Mutating a minibinder against a Pandoraea MarR family regulator

The starting design is a 72-residue, four-helix minibinder set against a MarR family transcriptional regulator from Pandoraea.

Target sequence: MAGLTPTQGEILTLLLARGVPMRLGEIAEDAALTSATVSEAVSTLESKDLVEKRRDVNDGRALALRLTARGKTAARKASQWPNFLMTASETLNEKERSQFYRTLLKLVFTMQERGDMPPQRMCLTCTHFEVNARGKGPYYCDYFNATYDDSRLPIDCNAHEEADIATQRKIWKIYSKA

Starting binder sequence: MSYELSEAEKEALRSVGFDPEEVAKLDPGEAFTAAFLLALLFVLNPPTTPRQKRIFRRFARAAEFLYDIFYR

The two are predicted to dock like this:
Amino acid sequence: MAGLTPTQGEILTLLLARGVPMRLGEIAEDAALTSATVSEAVSTLESKDLVEKRRDVNDGRALALRLTARGKTAARKASQWPNFLMTASETLNEKERSQFYRTLLKLVFTMQERGDMPPQRMCLTCTHFEVNARGKGPYYCDYFNATYDDSRLPIDCNAHEEADIATQRKIWKIYSKA
Amino acid sequence: MSYELSEAEKEALRSVGFDPEEVAKLDPGEAFTAAFLLALLFVLNPPTTPRQKRIFRRFARAAEFLYDIFYR
Repeated sequence: MAGLTPTQGEILTLLLARGVPMRLGEIAEDAALTSATVSEAVSTLESKDLVEKRRDVNDGRALALRLTARGKTAARKASQWPNFLMTASETLNEKERSQFYRTLLKLVFTMQERGDMPPQRMCLTCTHFEVNARGKGPYYCDYFNATYDDSRLPIDCNAHEEADIATQRKIWKIYSKA
Repeated sequence: MSYELSEAEKEALRSVGFDPEEVAKLDPGEAFTAAFLLALLFVLNPPTTPRQKRIFRRFARAAEFLYDIFYR
């Protein structure tokens, strides 16, 4: 959305998805941002007539935020970006999605190795990700004790523990050749 | 030419485990490419945790923001 920061746009999409007024604290918790940061972003959105504050019926000191009519329009437009990709991706069958995902993982890993993007909490850099000793997938995670194909390897895993560089390079040699 | 991260965007990056100082080294084209590719990966393998959902939203917003600045 023109003239809005990413954080401001995110708040609009959160309010649209919620569909009811949200207190500042609820927004801050969902976004994992401080109340001060959320309040500042909300103040800017309010000055642009995209959100409005109202007092909470149950606590007259608490403020709840809702989208204005203009805010709803802006939020819907902001939501379109990933939605049209999601819709288009439905034309891909399981094999196509898996191959595309694998190819994208290779690009992302290479870019982060070059310093072109920050490191991700992905299986290719994780101590728990086991190299297929037989040279083929499925791959194994010793934290979850589970096997995965390429389409299921997360790029942000709560259990991620970064492997040392030598281990990552060994894993990459096997993964990239397959 | 250069793109400066606001304090809010730096805080948002930290909250999902990214170092704003490393992100700030990227030029706008690299930043757009990274944000787009990460969002596309979540299109293909949907987020399931609150943190993954925040990452998806933020990189989708970052990609749109950078596109608007440089291509519209």

All structures and binding outcomes here are computed, and none comes from an assay.

The binder's helix 3 lays a run of nonpolar side chains, from F36 to L44, against a hydrophobic target surface that includes W81, L85, F100, Y101, L104, V108, M117 and I155. Helix 4 is more mixed, packing on target W81 and P82 while its arginines pair with target E10 and D156. Helix 1 adds hydrogen bonds to target T7, T34 and T37. Each mutant is made from, and compared with, the best design so far, which I call the parent sequence.

1. The first mutant changes the binder's A to I at position 12, L to A at position 37 and E to L at position 64. L37 packs on target V108 and M111, while A12 and E64 only graze the target. In this binder, the combination is predicted to reduce binding sharply. I12 reaches target T7 and L64 reaches target W81, but A37 is too short to pack properly, and binder E9 loses its hold on target P6 and T7. Either loss could matter, and the mutations cannot be separated here. The parent sequence stays.

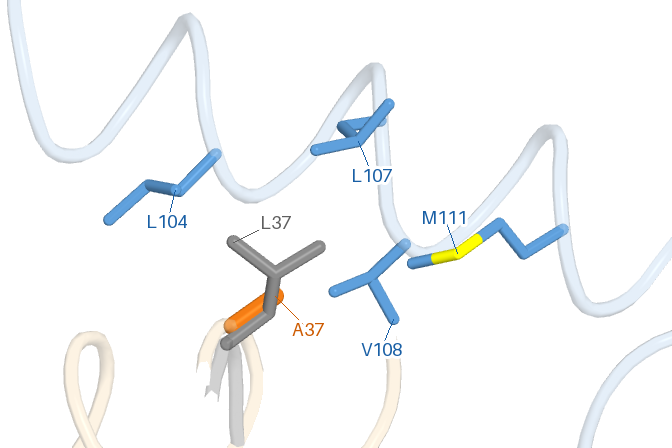
L to A at position 37 is shown near target L104, L107, V108 and M111, with the old side chain gray, the new one orange and target residues blue. Throughout, dashed lines are the polar contacts of just the one model drawn; the text follows the consensus of the predictions, so the two can differ.

2. Next is L to V at position 38, where the binder's helix 3 rests on target M117 and Q120. Introducing valine is expected to lower binding to the target greatly. V38 keeps Q120 but loses M117, and binder E9 again lets go of target P6 and T7. The shorter, beta-branched side chain probably fits this spot less well, and it is not kept.

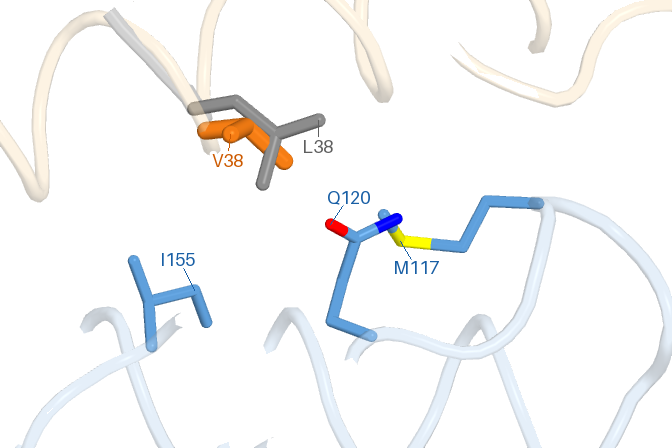
L to V at position 38 is shown with target M117, Q120 and I155.

3. This mutant combines E to K at position 30, R to Q at position 61 and E to L at position 64. Binder E30 sits near the like-charged target D116, R61 lies on target P6, G9 and E10 with a hydrogen bond to the A78 backbone, and E64 makes little contact. Once these mutations are made, the modelled interaction is strengthened. K30 forms a salt bridge with target D116, Q61 keeps the arginine's contacts, and L64 packs on target A78 and W81. Turning repulsion into attraction is a plausible source of the gain, though no mutant isolates it. All three mutations enter the parent sequence.

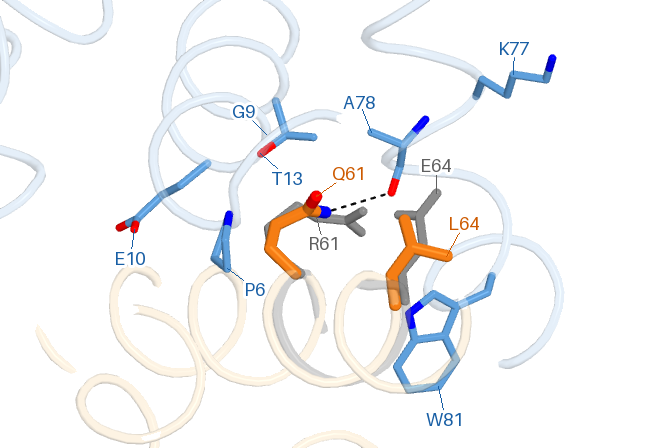
R to Q at position 61 and E to L at position 64 are shown with target P6, G9, E10, A78 and W81.

4. Here the binder takes A to E at position 8, L to M at position 38 and L to A at position 41. A8 has no consistent contact in the current parent, L38 lies on target M117 and Q120, and L41 touches target Y101, L104, L105, V108 and I155. The predicted effect of the set on binding is unfavorable. E8 finds no partner, M38 extends to target I155, and A41 retains only I155. It is tempting to blame the smaller side chain at 41, but a triple mutant cannot establish that. The parent sequence is unchanged.

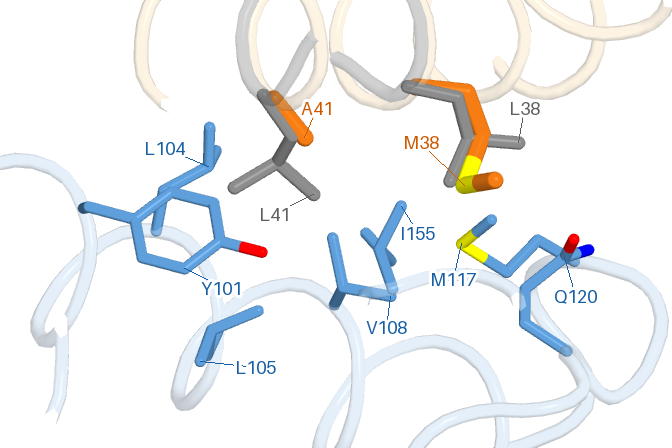
L to A at position 41 and L to M at position 38 are shown with target Y101, L104, V108, M117, Q120 and I155.

5. The mutations are E to K at position 11, N to D at position 45 and A to S at position 60. In this parent, binder E11 has no steady partner, loop residue N45 hydrogen-bonds to target Y101 and the S151 backbone, and A60 sits on target W81 and P82. Together they weaken predicted binding to the target. K11 and D45 form salt bridges with target E40 and R152, respectively, but the hydrogen bonds at 45 disappear and S60 puts a hydroxyl against nonpolar rings. The new charge pairs may not repay those costs, and none of the mutations is kept.

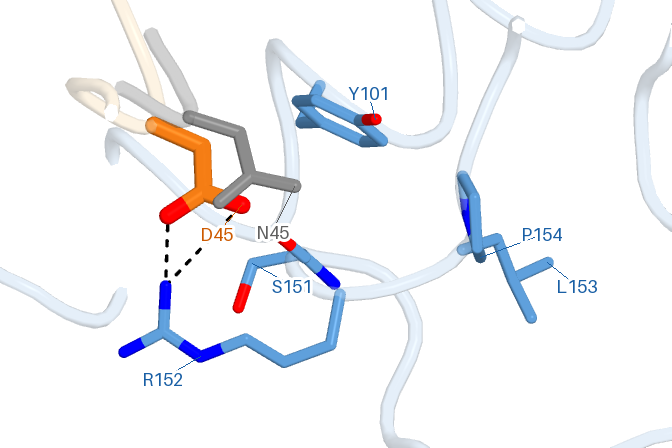
N to D at position 45 is shown with target Y101, S151 and R152.

6. Now A to E at position 8 is made alone, at a helix 1 site with no stable target contact. In this binder, the glutamate reduces computed binding. E8 comes close to target E40, and binder Q52 and R54 lose hydrogen bonds to the target backbone. Charge repulsion may contribute, although E8 shows no such approach in mutant 4, so the explanation is tentative. Alanine stays.

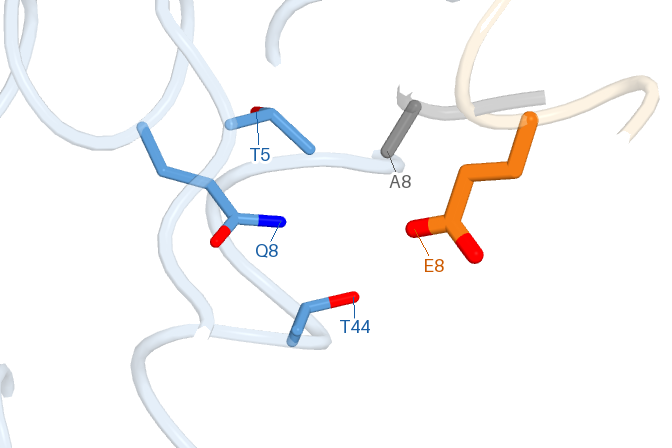
A to E at position 8 is shown near target T5, Q8 and T44, with the old binder laid onto the new pose.

7. This mutant carries L to K at position 37, R to K at position 58 and F to E at position 65. Binder L37 packs on target L107 and V108, R58 engages target E10 and the A31 backbone, and F65 covers target T5 and P6. Introducing all three is predicted to lower binding drastically. The binder can no longer be placed reliably, so there are no new contacts to read. Putting charges at two hydrophobic contacts is a likely cause, and the parent sequence stands.

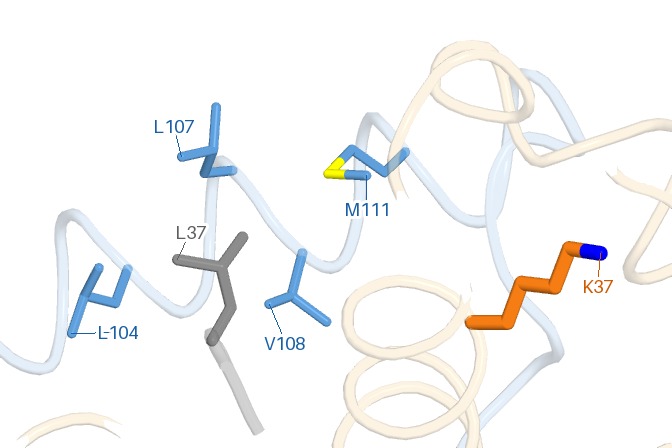
L to K at position 37 is shown by target L104, L107, V108 and M111, with the mutant laid onto the earlier design's pose.

8. Next come T to I at position 33, R to Y at position 54 and F to W at position 65. Binder T33 touches target M111, R54 hydrogen-bonds to the target D30 backbone and lies on A31 and A32, and F65 sits on target T5 and P6. Once these are made, the predicted interaction is severely undermined. I33 keeps M111, Y54 moves to target E10 and A31, and W65 adds target L4. Elsewhere, binder L37, A39 and R57 lose packing, which suggests that the new side chains disturb how the helices seat. The mutant is set aside.

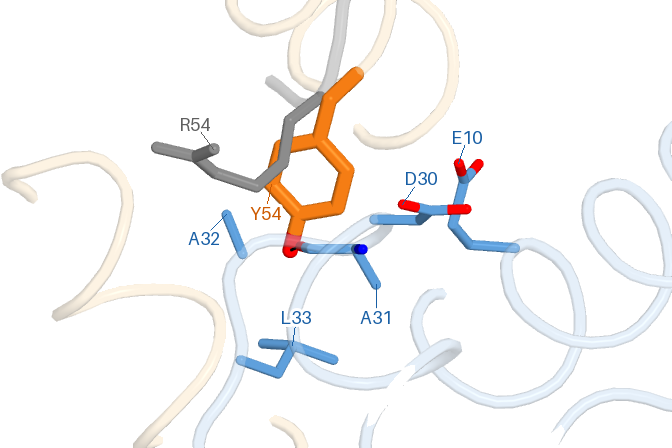
R to Y at position 54 is shown with target E10, D30, A31 and A32.

9. L to M at position 38 is now made alone, replacing the leucine on target M117 and Q120. For binding, the computed verdict is unfavorable. M38 keeps both partners and adds target I155, while binder Q52 and R57 lose contacts with target D156 and L14, respectively. With both valine and methionine faring worse, I infer that this site prefers the particular size and shape of leucine, which remains.

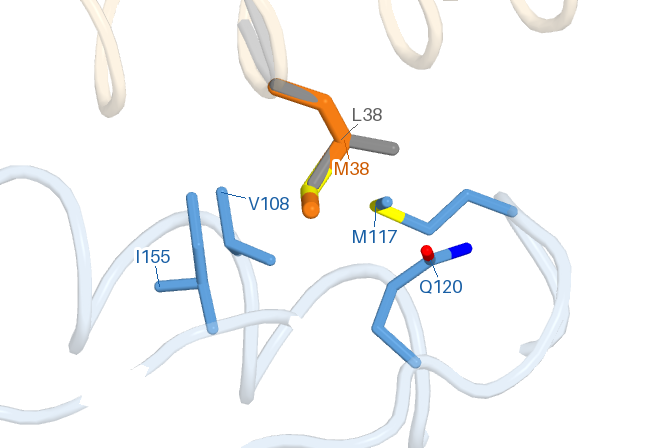
L to M at position 38 is shown with target V108, M117, Q120 and I155.

10. This mutant joins L to M at position 38 with F to R at position 42 and F to N at position 65. The old residues pack, respectively, on target M117 and Q120, on I155, and on T5 and P6. The combination greatly weakens modelled binding. The binder shifts, N65 has no lasting contact, and R42 sets a charged side chain against target I155, while M38 spreads onto target V108 and I155. Methionine alone is less damaging, so losing one or both phenylalanines probably adds to the cost. Nothing is carried forward.

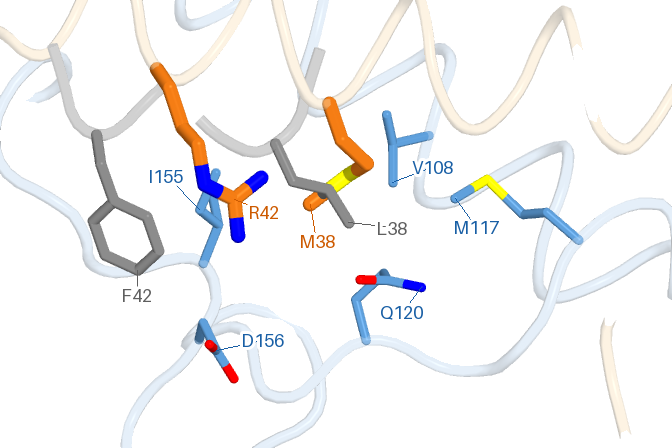
L to M at position 38 and F to R at position 42 are shown with target V108, M117, Q120, I155 and D156.

11. L to A at position 37 is made by itself, at the helix 3 residue that packs on target L107 and V108. In this binder, alanine is predicted to reduce binding. A37 only brushes target L104, V108 and M111, and no other contact changes. The site seems to need a large nonpolar side chain, which also fits the poor showing of mutants 1 and 7. Leucine is retained.

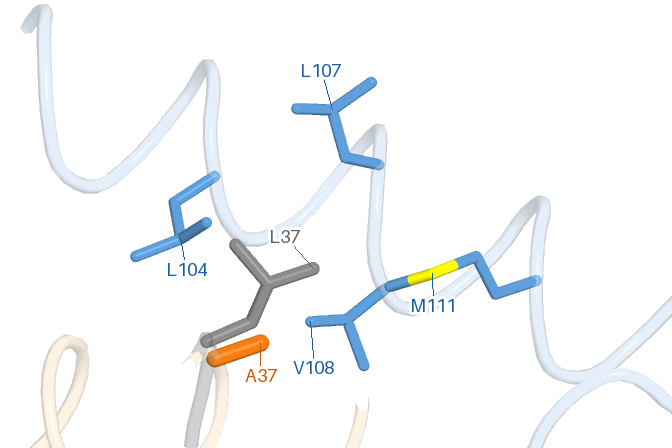
L to A at position 37 is shown with target L104, L107, V108 and M111.

12. L to A at position 41 is made by itself, at the helix 3 residue that packs on target Y101, L104, L105, V108 and I155. Introducing alanine here is expected to raise binding to the target. A41 touches only I155, but binder L37 moves from target V108 to L104, and binder V16 and R51 gain hydrogen bonds to target R121 and C157, respectively. The local contacts do not explain the gain; perhaps leucine crowds the site and alanine lets the binder settle. The setback in mutant 4 now points to its other mutations, each unfavorable alone. A41 joins the parent sequence.

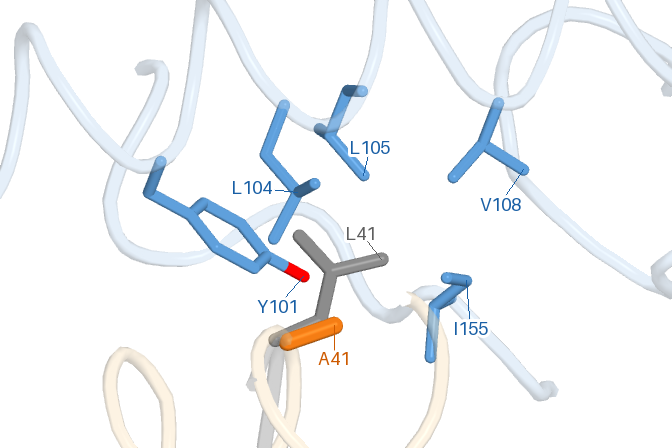
L to A at position 41 is shown with target Y101, L104, L105, V108 and I155.

13. The mutation is V to Q at position 43. Binder V43 packs on target L85 and M86, and its backbone hydrogen-bonds to target R97. Once glutamine is in place, the computed interaction is badly undermined. No trustworthy binding arrangement emerges. A longer, polar side chain probably cannot be accommodated on this hydrophobic patch, and valine stays.

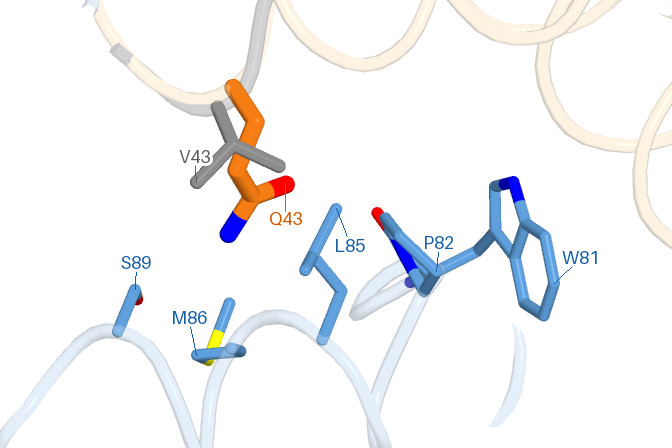
V to Q at position 43 is shown near target W81, P82, L85, M86 and S89.

14. L to V at position 64 shortens the helix 4 side chain lying on target A78 and W81. The predicted effect on binding is about neutral. V64 hardly reaches either residue, so close packing here seems to contribute little. That hints that the gain in mutant 3 comes from its other mutations or from removing the glutamate. The parent sequence keeps L64.

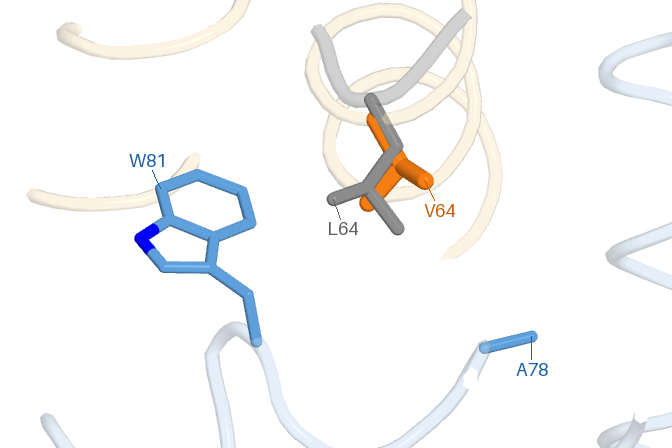
L to V at position 64 is shown with target A78 and W81.

15. This mutant has R to Y at position 51, R to Y at position 57 and A to Y at position 62. Binder R51 forms a salt bridge with target D156 and hydrogen bonds to C157 and N158, R57 pairs with target E10 and D30, and A62 just grazes target P6. The three tyrosines weaken predicted binding by a wide margin. Y51 hydrogen-bonds to target R121, D156 and N158, and Y62 packs on target P6, but Y57 finds no steady partner and helix 1 loses hydrogen bonds. Neutral rings probably cannot replace the arginines at these acidic sites. The mutant is dropped.

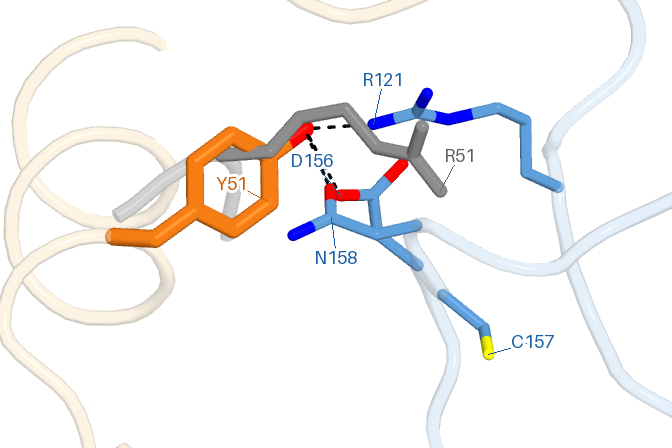
R to Y at position 51 is shown with target R121, D156, C157 and N158.

The best design overall is mutant 12, which differs from the start by E to K at position 30, L to A at position 41, R to Q at position 61 and E to L at position 64. Its predicted binding is far better than the starting design's, and its interface is modelled with confidence.

Final binder sequence: MSYELSEAEKEALRSVGFDPEEVAKLDPGKAFTAAFLLALAFVLNPPTTPRQKRIFRRFAQAALFLYDIFYR

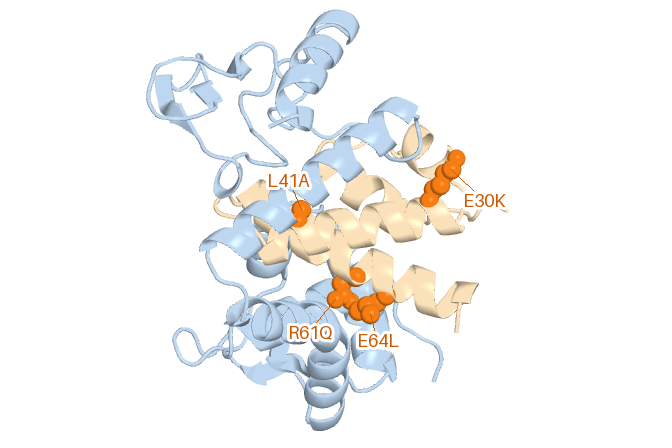
The whole final complex is shown with the target pale blue, the binder pale orange and the side chains that differ from the start as orange spheres.

Against this target, the predictions favor a hydrophobic helix 3 with carefully sized side chains. The clearest preferences on the binder are leucine at 37 against target L104, L107 and M111, leucine at 38 against target M117 and Q120, a small alanine at 41 by target I155, and valine at 43 on target L85 and M86. Position 64 accepts either leucine or valine.

Around that core, the predictions favor positive charges facing the target's acidic residues: binder K30 by D116, R51 by D156, and R57 and R58 by E10. They also favor keeping the binder's phenylalanines at 42 and 65 and the hydrogen bonds from its helix 1, although the evidence for all these positions is indirect or comes from combined mutations. They disfavor polar or charged side chains on the hydrophobic patches, glutamate at binder position 8, and added bulk chosen simply because it touches more of the target.